Student: The target is acyl carrier protein from the Bacteroidota/Chlorobiota group.

Target sequence: MSTIINRDSLLELLSTRLQLLEIEKGDVDTEQSLFEQGILDSLSFLEFAVEIEGKYDIELDFSELEPTEFNSIEKLSKIIENAN

Starting nanobody: DVQLVESGGGLVQPGGSLRLSCAASGRGFREAVMGWFRQAPGKAREFVVAINGDGETVDAVSLEGRFTISRDNAKNTVYLQINSLRPEDTAVYYCASLLPERYEEVGEPVLLIYWGQGTLVTVSS

Co-folded model of the target and the binder:
């Protein structure tokens, strides 16, 4: 339940970037890497992470960041769910 | 390999300014997103500011624009200008290089973060 709400919220945060890339929200694979899908690069990942910290009032621990920990909508949804 | 060496840390008074440098060696500097992170004692390492090869930047909103990154591609060096220093800026500051990599055994790109050793900034009256 809450993971579904967070997933939709995260897709909304990406909406401006998805529009620029001409990608529909419904075409985003929520379990696949956002880097593999071409949705995020290194800089936009950092920008997205900052937006997530602000929106959900959480602190992401970059010292333990591995590519697979933050690379999909579902993984980010789980992190947000566990922090709240 | 990527090697990053920070310098310029030290003791400064509140309200002061400091410039940190990060000399990079190895591959991929011009393609990398270069960034600065910091870690205060007992806290998570937090993002400060980053810059890509085209000069676009992202900074942490909470830092209120007091932190400015720049890069010198001829010297493979990035800089962090810190203004209006506050005691809460006391931390070890780390240079980072963010490179997308492809490992043949994985077959898909991953994001790797290469870290420097850090330089200590202490803000104290």
């Amino acid at each position: 339940m809450s993971t579904i709400i967070n997933r939709d919220s995260l897709l909304e945060l990406l909406s401006t970037r998805l529009q620029l890339l001409e990608i529909e929200k419904g075409d985003v694979d929520t379990e696949q890497s956002l880097f593999e899908q071409g949705i995020l690069d290194s800089l936009s990942f950092l920008e997205f992470a900052v937006e997530i910290e602000g929106k959900y009032d959480i602190e992401l621990d970059f010292s333990e960041l591995e590519p697979t920990e933050f690379n999909s909508i579902e993984k980010l949804s789980k992190i947000i769910e566990n922090a709240n | 390999d990527v090697q990053l060496v920070e310098s310029g840390g030290g003791l400064v008074q509140p309200g002061g300014s400091l410039r940190l440098s990060c000399a990079a060696s190895g591959r991929g500097f011009r393609e990398a997103v270069m960034g600065w992170f910091r870690q205060a004692p007992g806290k998570a390492r937090e993002f400060v500011v980053a810059i890509n090869g085209d000069g676009e930047t992202v900074d942490a909103v909470s830092l209120e624009g007091r932190f400015t990154i720049s890069r010198d591609n001829a010297k493979n060096t990035v800089y962090l200008q810190i203004n209006s220093l506050r005691p809460e800026d006391t931390a070890v500051y780390y240079c980072a290089s963010l490179l997308p990599e492809r490992y043949e055994e994985v077959g898909e790109p991953v994001l790797l973060i290469y870290w420097g050793q850090g330089t200590l900034v202490t803000v104290s009256s």

Tutor: Every structure here is computed, and every verdict on binding is a prediction drawn from the modeled interface rather than a measurement.

Student: Numbering sequentially along each chain, the first mutation is V58I, in the binder's CDR2. What does it do?

Tutor: It ranks about the same. Val58 rests against the target's Leu43 and Glu47, and the longer isoleucine also reaches Leu46, with no evident benefit. The starting design remains our template, the best design so far, on which each step builds.

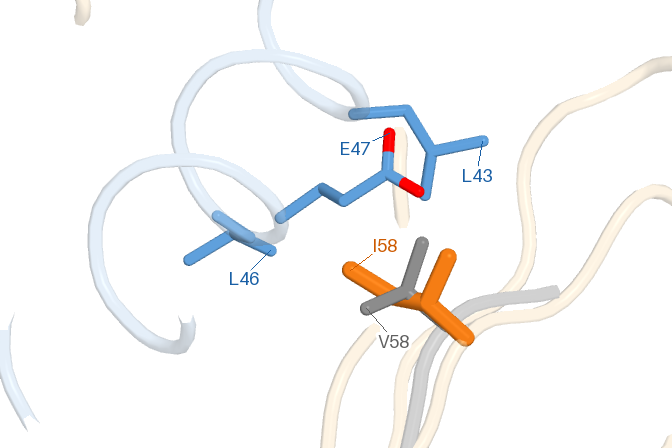
V58I is shown with the old side chain in gray, the new one in orange, and the target's Leu43, Leu46 and Glu47 in blue. Here and below, any dashes link polar atoms that lie close in one sampled model; a bond that most other predictions lack is treated as absent in the text.

Student: What about P100V, in CDR3?

Tutor: It is predicted to boost binding greatly, and it becomes the template. Pro100 only grazes the target's Ser42, whereas valine sits against the target's Phe35. Elsewhere, the binder's Arg102 gains a salt bridge to the target's Glu36, while the binder's Glu108 and Arg45 backbone hydrogen-bond to the target's Asn71 and Asp61, respectively. Valine probably helps by covering a hydrophobic ring, and removing the rigid proline may let the loop settle better.

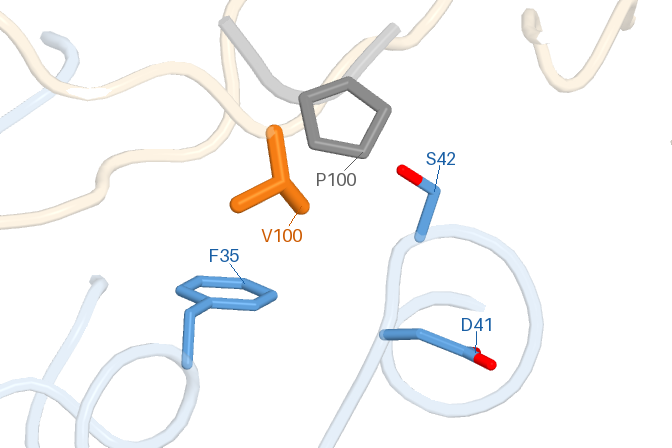
P100V is shown with the target's Phe35, Asp41 and Ser42.

Student: And V100L at the same position?

Tutor: The predicted effect is neutral, so valine stays. Leucine also meets the target's Phe35, though the binder's Pro109 loses a backbone hydrogen bond to the target's Ser33. Either aliphatic side chain seems to serve.

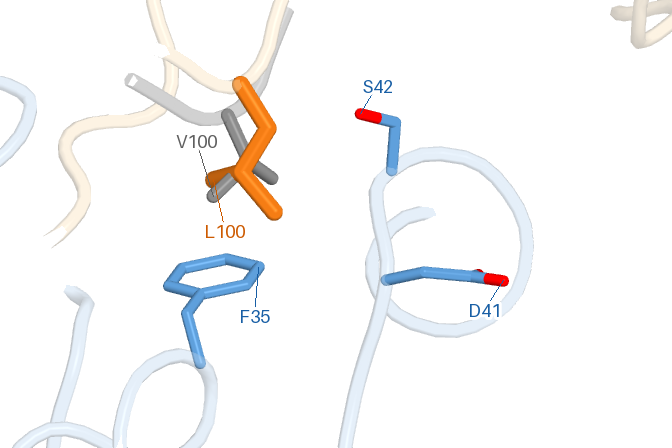
V100L appears beside the target's Phe35, Asp41 and Ser42.

Student: How does L98D+I113L fare, with both mutations in CDR3?

Tutor: It ranks far lower and is dropped. Leu98 lies against the target's Leu46, and aspartate trades that contact for a hydrogen bond to Ser42. Leu113 loses isoleucine's faint touch on the target's Phe62. The binder's Val100, Arg102 and Pro109 also lose their links to the target's Phe35, Glu36 and Ser33. Putting a charge into a hydrophobic patch is a plausible cause, but this step cannot separate the two mutations.

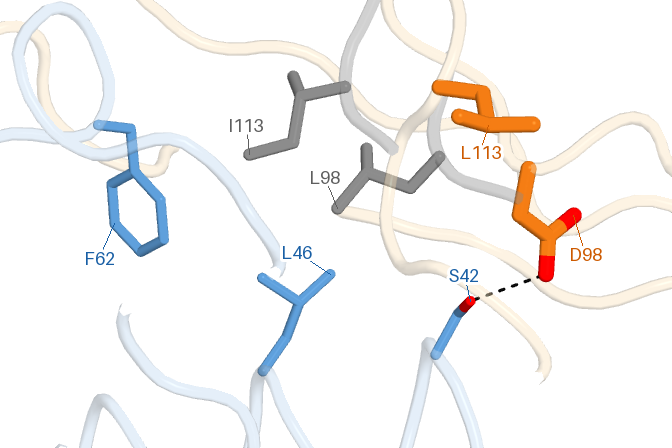
L98D+I113L is shown with the target's Ser42, Leu46 and Phe62.

Student: What happens with L111K, also in CDR3?

Tutor: The predicted effect is strongly negative, so leucine stays. Leu111 nestles among the target's Phe35, Ser42, Phe45 and Phe70, while lysine leaves that pocket and merely brushes Pro67. The binder's Val100 comes off the target's Phe35, and the binder's Arg45 loses backbone hydrogen bonds to the target's Asp61 and Phe62. An aromatic pocket probably compensates poorly for stripping water from a charged side chain.

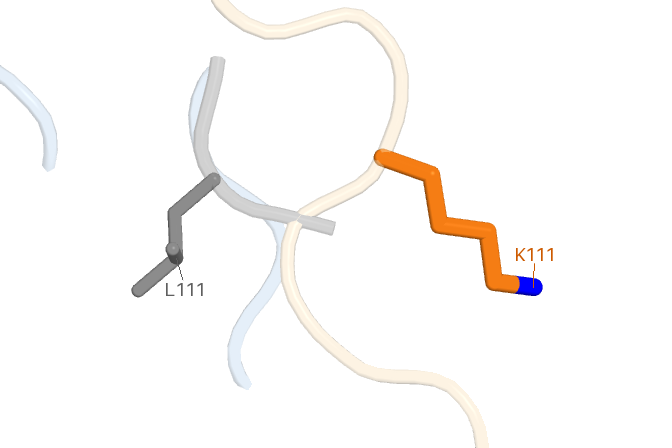
L111K is shown with the old binder laid onto the new pose and no target residue close enough to draw.

Student: Back at position 100, what does V100F do?

Tutor: It is predicted to diminish binding, and the template keeps valine. Phenylalanine still contacts the target's Phe35. The backbone bond from the binder's Pro109 to the target's Ser33 disappears, but that also happens with leucine at no cost. The contacts therefore don't explain the drop; the ring may simply be too bulky.

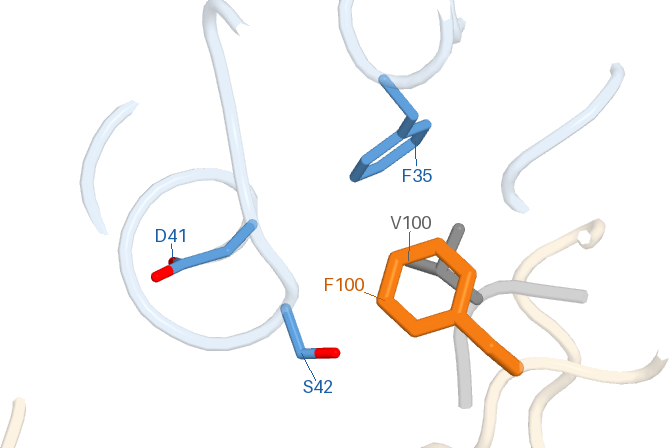
V100F is drawn with the target's Phe35, Asp41 and Ser42.

Student: What about V33A, in CDR1?

Tutor: The ranking hardly moves, and the template is unchanged. Alanine touches the target's Ser42 and Leu43 just as valine does, suggesting that valine's extra methyl groups contribute little.

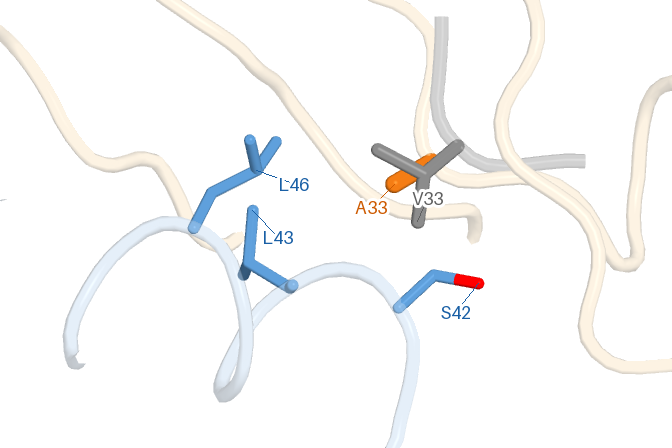
V33A is shown with the target's Ser42, Leu43 and Leu46.

Student: How does L112Y, in CDR3, turn out?

Tutor: It ranks far lower and is discarded. Leu112 leans on the target's Pro67, but with tyrosine the binder cannot be placed reliably, so there are no new contacts to interpret. A poor fit for the larger, more polar ring is only a guess.

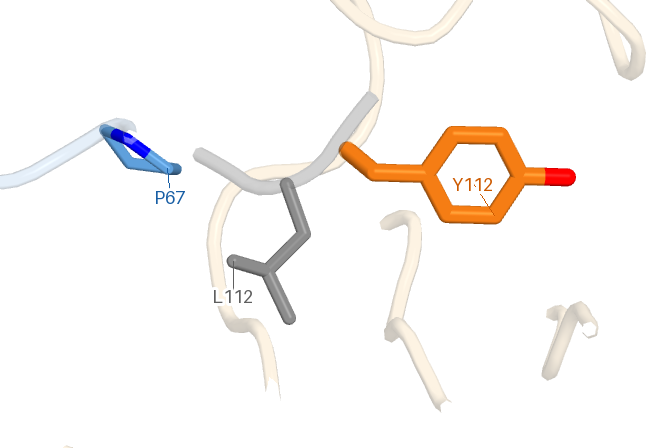
L112Y appears with the target's Pro67.

Student: And L98K?

Tutor: That is predicted to diminish binding sharply, so Leu98 stays. Leucine contacts the target's Leu46, while the lysine variant yields no trustworthy arrangement of the complex. Together with the aspartate step, this suggests that position 98 tolerates neither charge, although only lysine is tried alone.

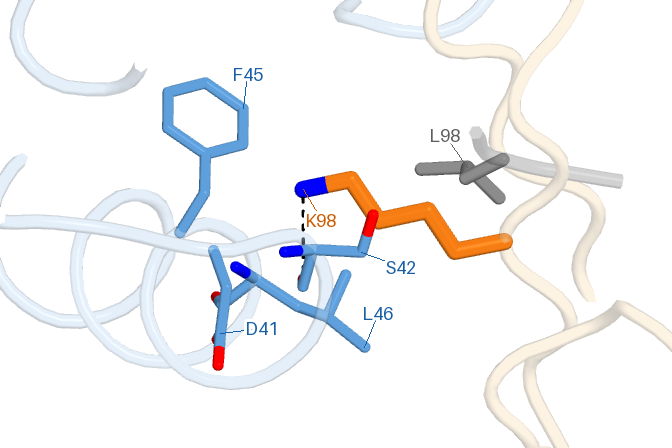
L98K is shown with the target's Asp41, Ser42, Phe45 and Leu46.

Student: What does V110T do in CDR3?

Tutor: Predicted binding is essentially unchanged, and valine is retained. Threonine keeps valine's contact with the target's Pro67, hydrogen-bonds to that residue's backbone and reaches Asn71. The binder's Tyr103 also meets the target's Thr68. The new hydrogen bond may only repay what the hydroxyl gives up with water.

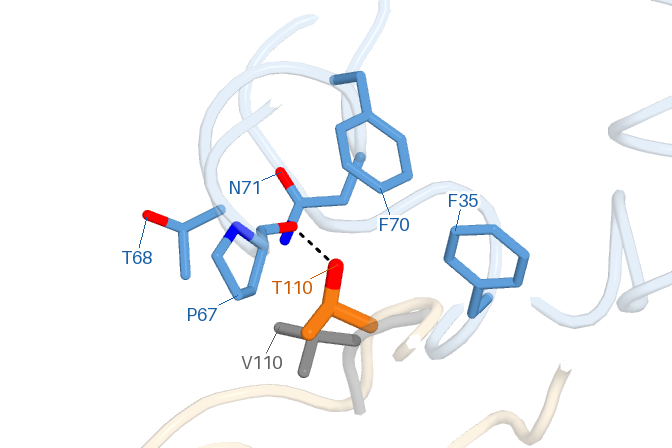
V110T is drawn among the target's Phe35, Pro67, Thr68, Phe70 and Asn71.

Student: How about R102F, in the same loop?

Tutor: It ranks level with the template and is not carried forward. Arginine's salt bridge to the target's Glu36 vanishes, and phenylalanine finds no lasting partner. The binder's Glu108 ends up near the like charge of that Glu36, and its Pro109 slips off the target's Phe35. The salt bridge seems dispensable, perhaps because water competes for such charges.

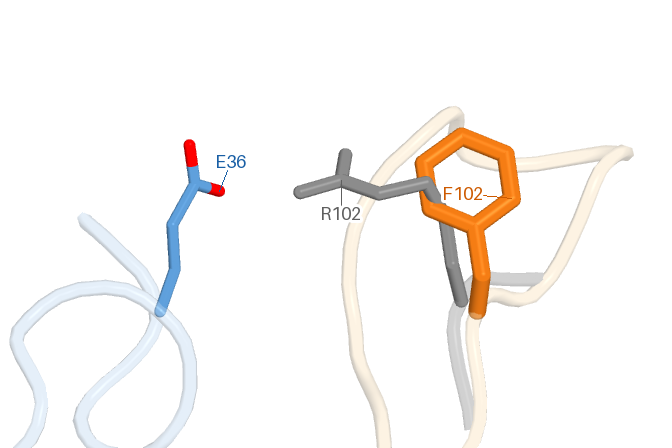
R102F is shown with the target's Glu36.

Student: What comes of P109L, also in CDR3?

Tutor: The predicted effect is positive, and this is the new template. Like proline, leucine contacts the target's Phe35 and Glu36 and makes a backbone hydrogen bond to Ser33, but it adds another to Glu36. The binder's Tyr103 also reaches the target's Thr68. Proline restricts the backbone and lacks an amide hydrogen, so the gain may come from freeing the main chain.

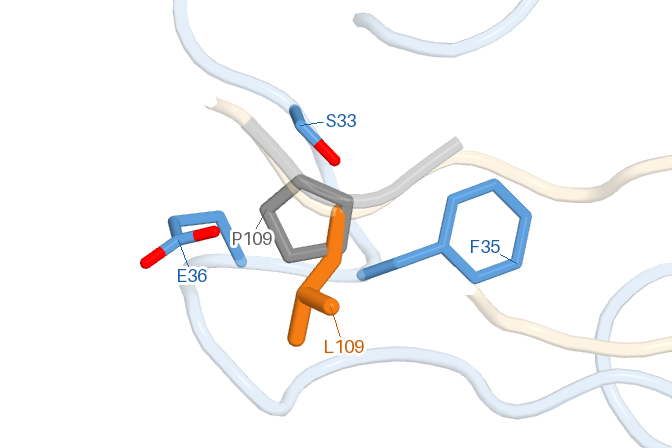
P109L appears with the target's Ser33, Phe35 and Glu36.

Student: Then what about L109V?

Tutor: It makes no appreciable difference to the ranking, so leucine stays. Valine still lies against the target's Phe35 and Glu36; its backbone keeps the bond to Ser33 and swaps the one to Glu36 for one to Asn71. That fits the idea that replacing proline matters more than side-chain length.

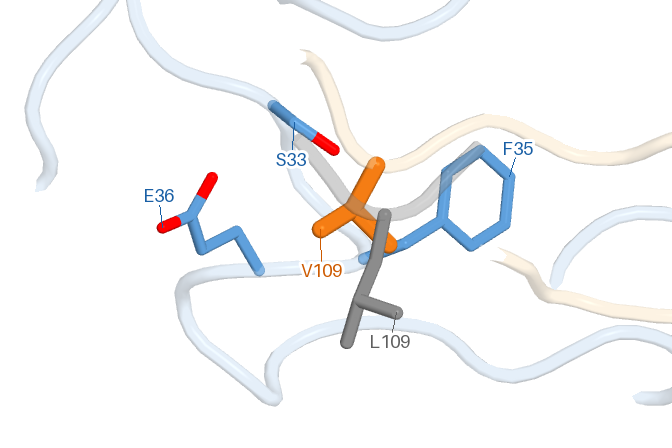
L109V is shown with the target's Ser33, Phe35 and Glu36.

Student: How does A50T+V100T do, spanning CDR2 and CDR3?

Tutor: The pair ranks lower and is set aside. The binder's Ala50 only skims the target's Leu43 and Leu46, whereas Thr50 presses on Leu46. Thr100 keeps the contact with the target's Phe35 and adds a hydrogen bond to Ser42. Around the target's Phe62, the binder's Phe37, Arg45 and Phe47 lose contacts while its Ile113 gains one. Hydroxyls beside hydrophobic residues may be costly, but neither mutation can be blamed alone.

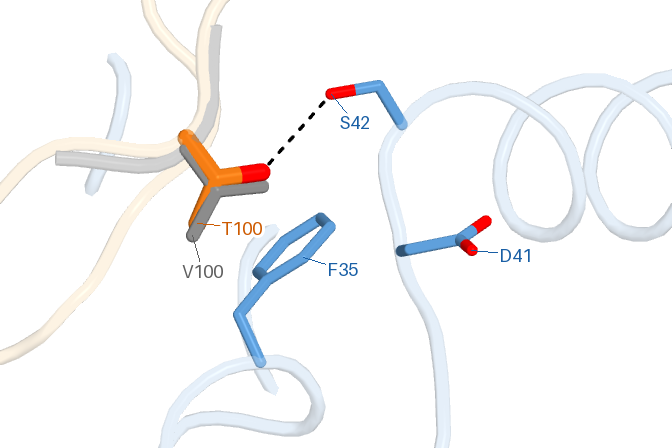
V100T is drawn with the target's Phe35, Asp41 and Ser42.

Student: What does R102K do?

Tutor: Its predicted effect is negligible, and arginine remains. Lysine makes only glancing contact with the target's Glu36 in place of the salt bridge. As with phenylalanine, losing that bridge carries no clear penalty.

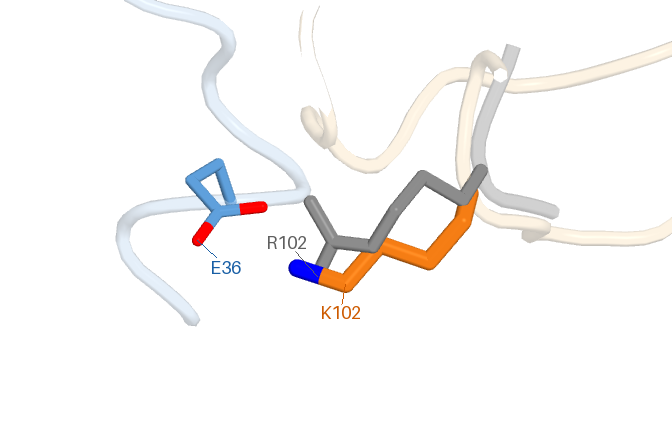
R102K appears beside the target's Glu36.

Student: And L109I?

Tutor: It ranks alongside the template, which keeps leucine. Isoleucine preserves the contacts with the target's Phe35 and Glu36 and the backbone bonds to Ser33 and Glu36. The binder's Arg102 loses its salt bridge, again with little apparent consequence.

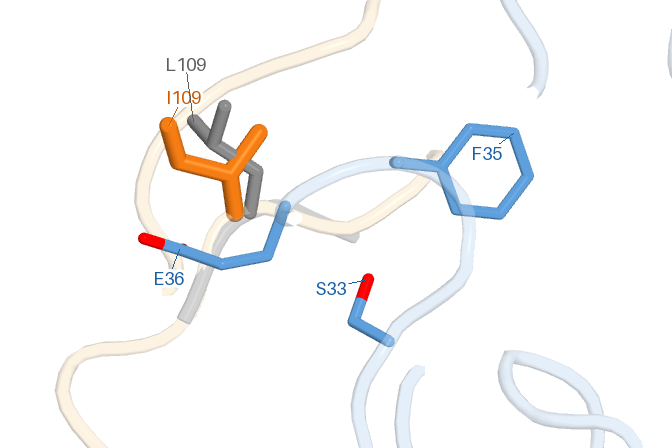
L109I is shown with the target's Ser33, Phe35 and Glu36.

Student: What about L98F+V106T, both in CDR3?

Tutor: This step is predicted to boost binding and becomes the template. Phe98 keeps leucine's contact with the target's Leu46 but loses a backbone hydrogen bond to Ser42, and Thr106 sits more loosely on the target's Thr68 than valine does. The binder's Ala44 and Val110 gain contacts with the target's Glu59 and Thr68, while the binder's Arg45 and Phe47 lose theirs with the target's Phe62. The Leu109 backbone switches from the target's Glu36 to Asn71. The ring may cover the hydrophobic surface better, but these mixed changes don't clearly explain the gain, and neither mutation is tried alone.

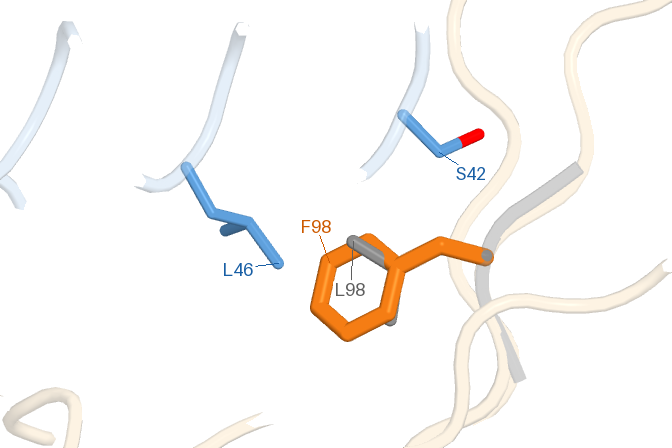
L98F is drawn with the target's Ser42 and Leu46.

Student: Which design is best overall?

Tutor: The one carrying L98F+P100V+V106T+P109L, which ranks far higher than the start and has a confidently predicted interface.

Its sequence is: DVQLVESGGGLVQPGGSLRLSCAASGRGFREAVMGWFRQAPGKAREFVVAINGDGETVDAVSLEGRFTISRDNAKNTVYLQINSLRPEDTAVYYCASFLVERYEETGELVLLIYWGQGTLVTVSS

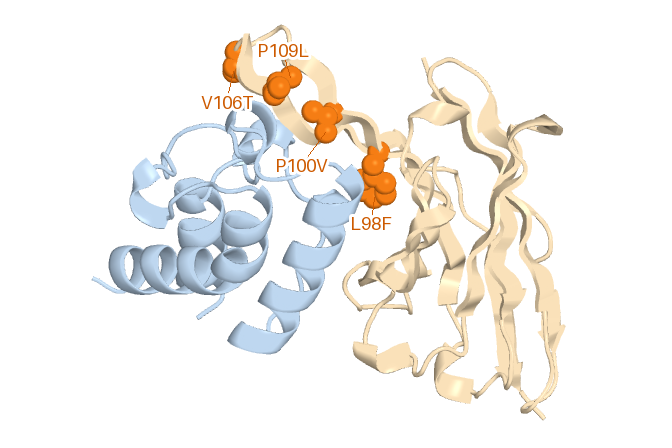
The whole final complex is shown with the target in pale blue, the binder in pale orange and the side chains of L98F+P100V+V106T+P109L as orange spheres.

Student: So what does this target want from a binder?

Tutor: The predictions favor a CDR3 that lays hydrophobic side chains over the target's Phe35, Phe45, Leu46 and Phe70. On the binder, that means leucine at 111 in the aromatic pocket, valine or leucine at 100 against the target's Phe35, and leucine at 112 on the target's Pro67. Position 98 suits leucine, or phenylalanine at least when paired with Thr106. At 109, leucine, valine and isoleucine serve about equally, with the backbone supplying hydrogen bonds.

Around that core, the binder's Val33, Asn52 and Val58 cover the target's Leu43, and the binder's Phe37, Ile113 and Trp115 meet the target's Phe62. Binder positions 33, 58, 102 and 110 tolerate the mutations tried, and an extra contact or salt bridge there need not improve predicted binding.

The predictions argue against a charge at 98 or 111, proline at 100 or 109, phenylalanine at 100, tyrosine at 112, and threonines at 50 and 100 together.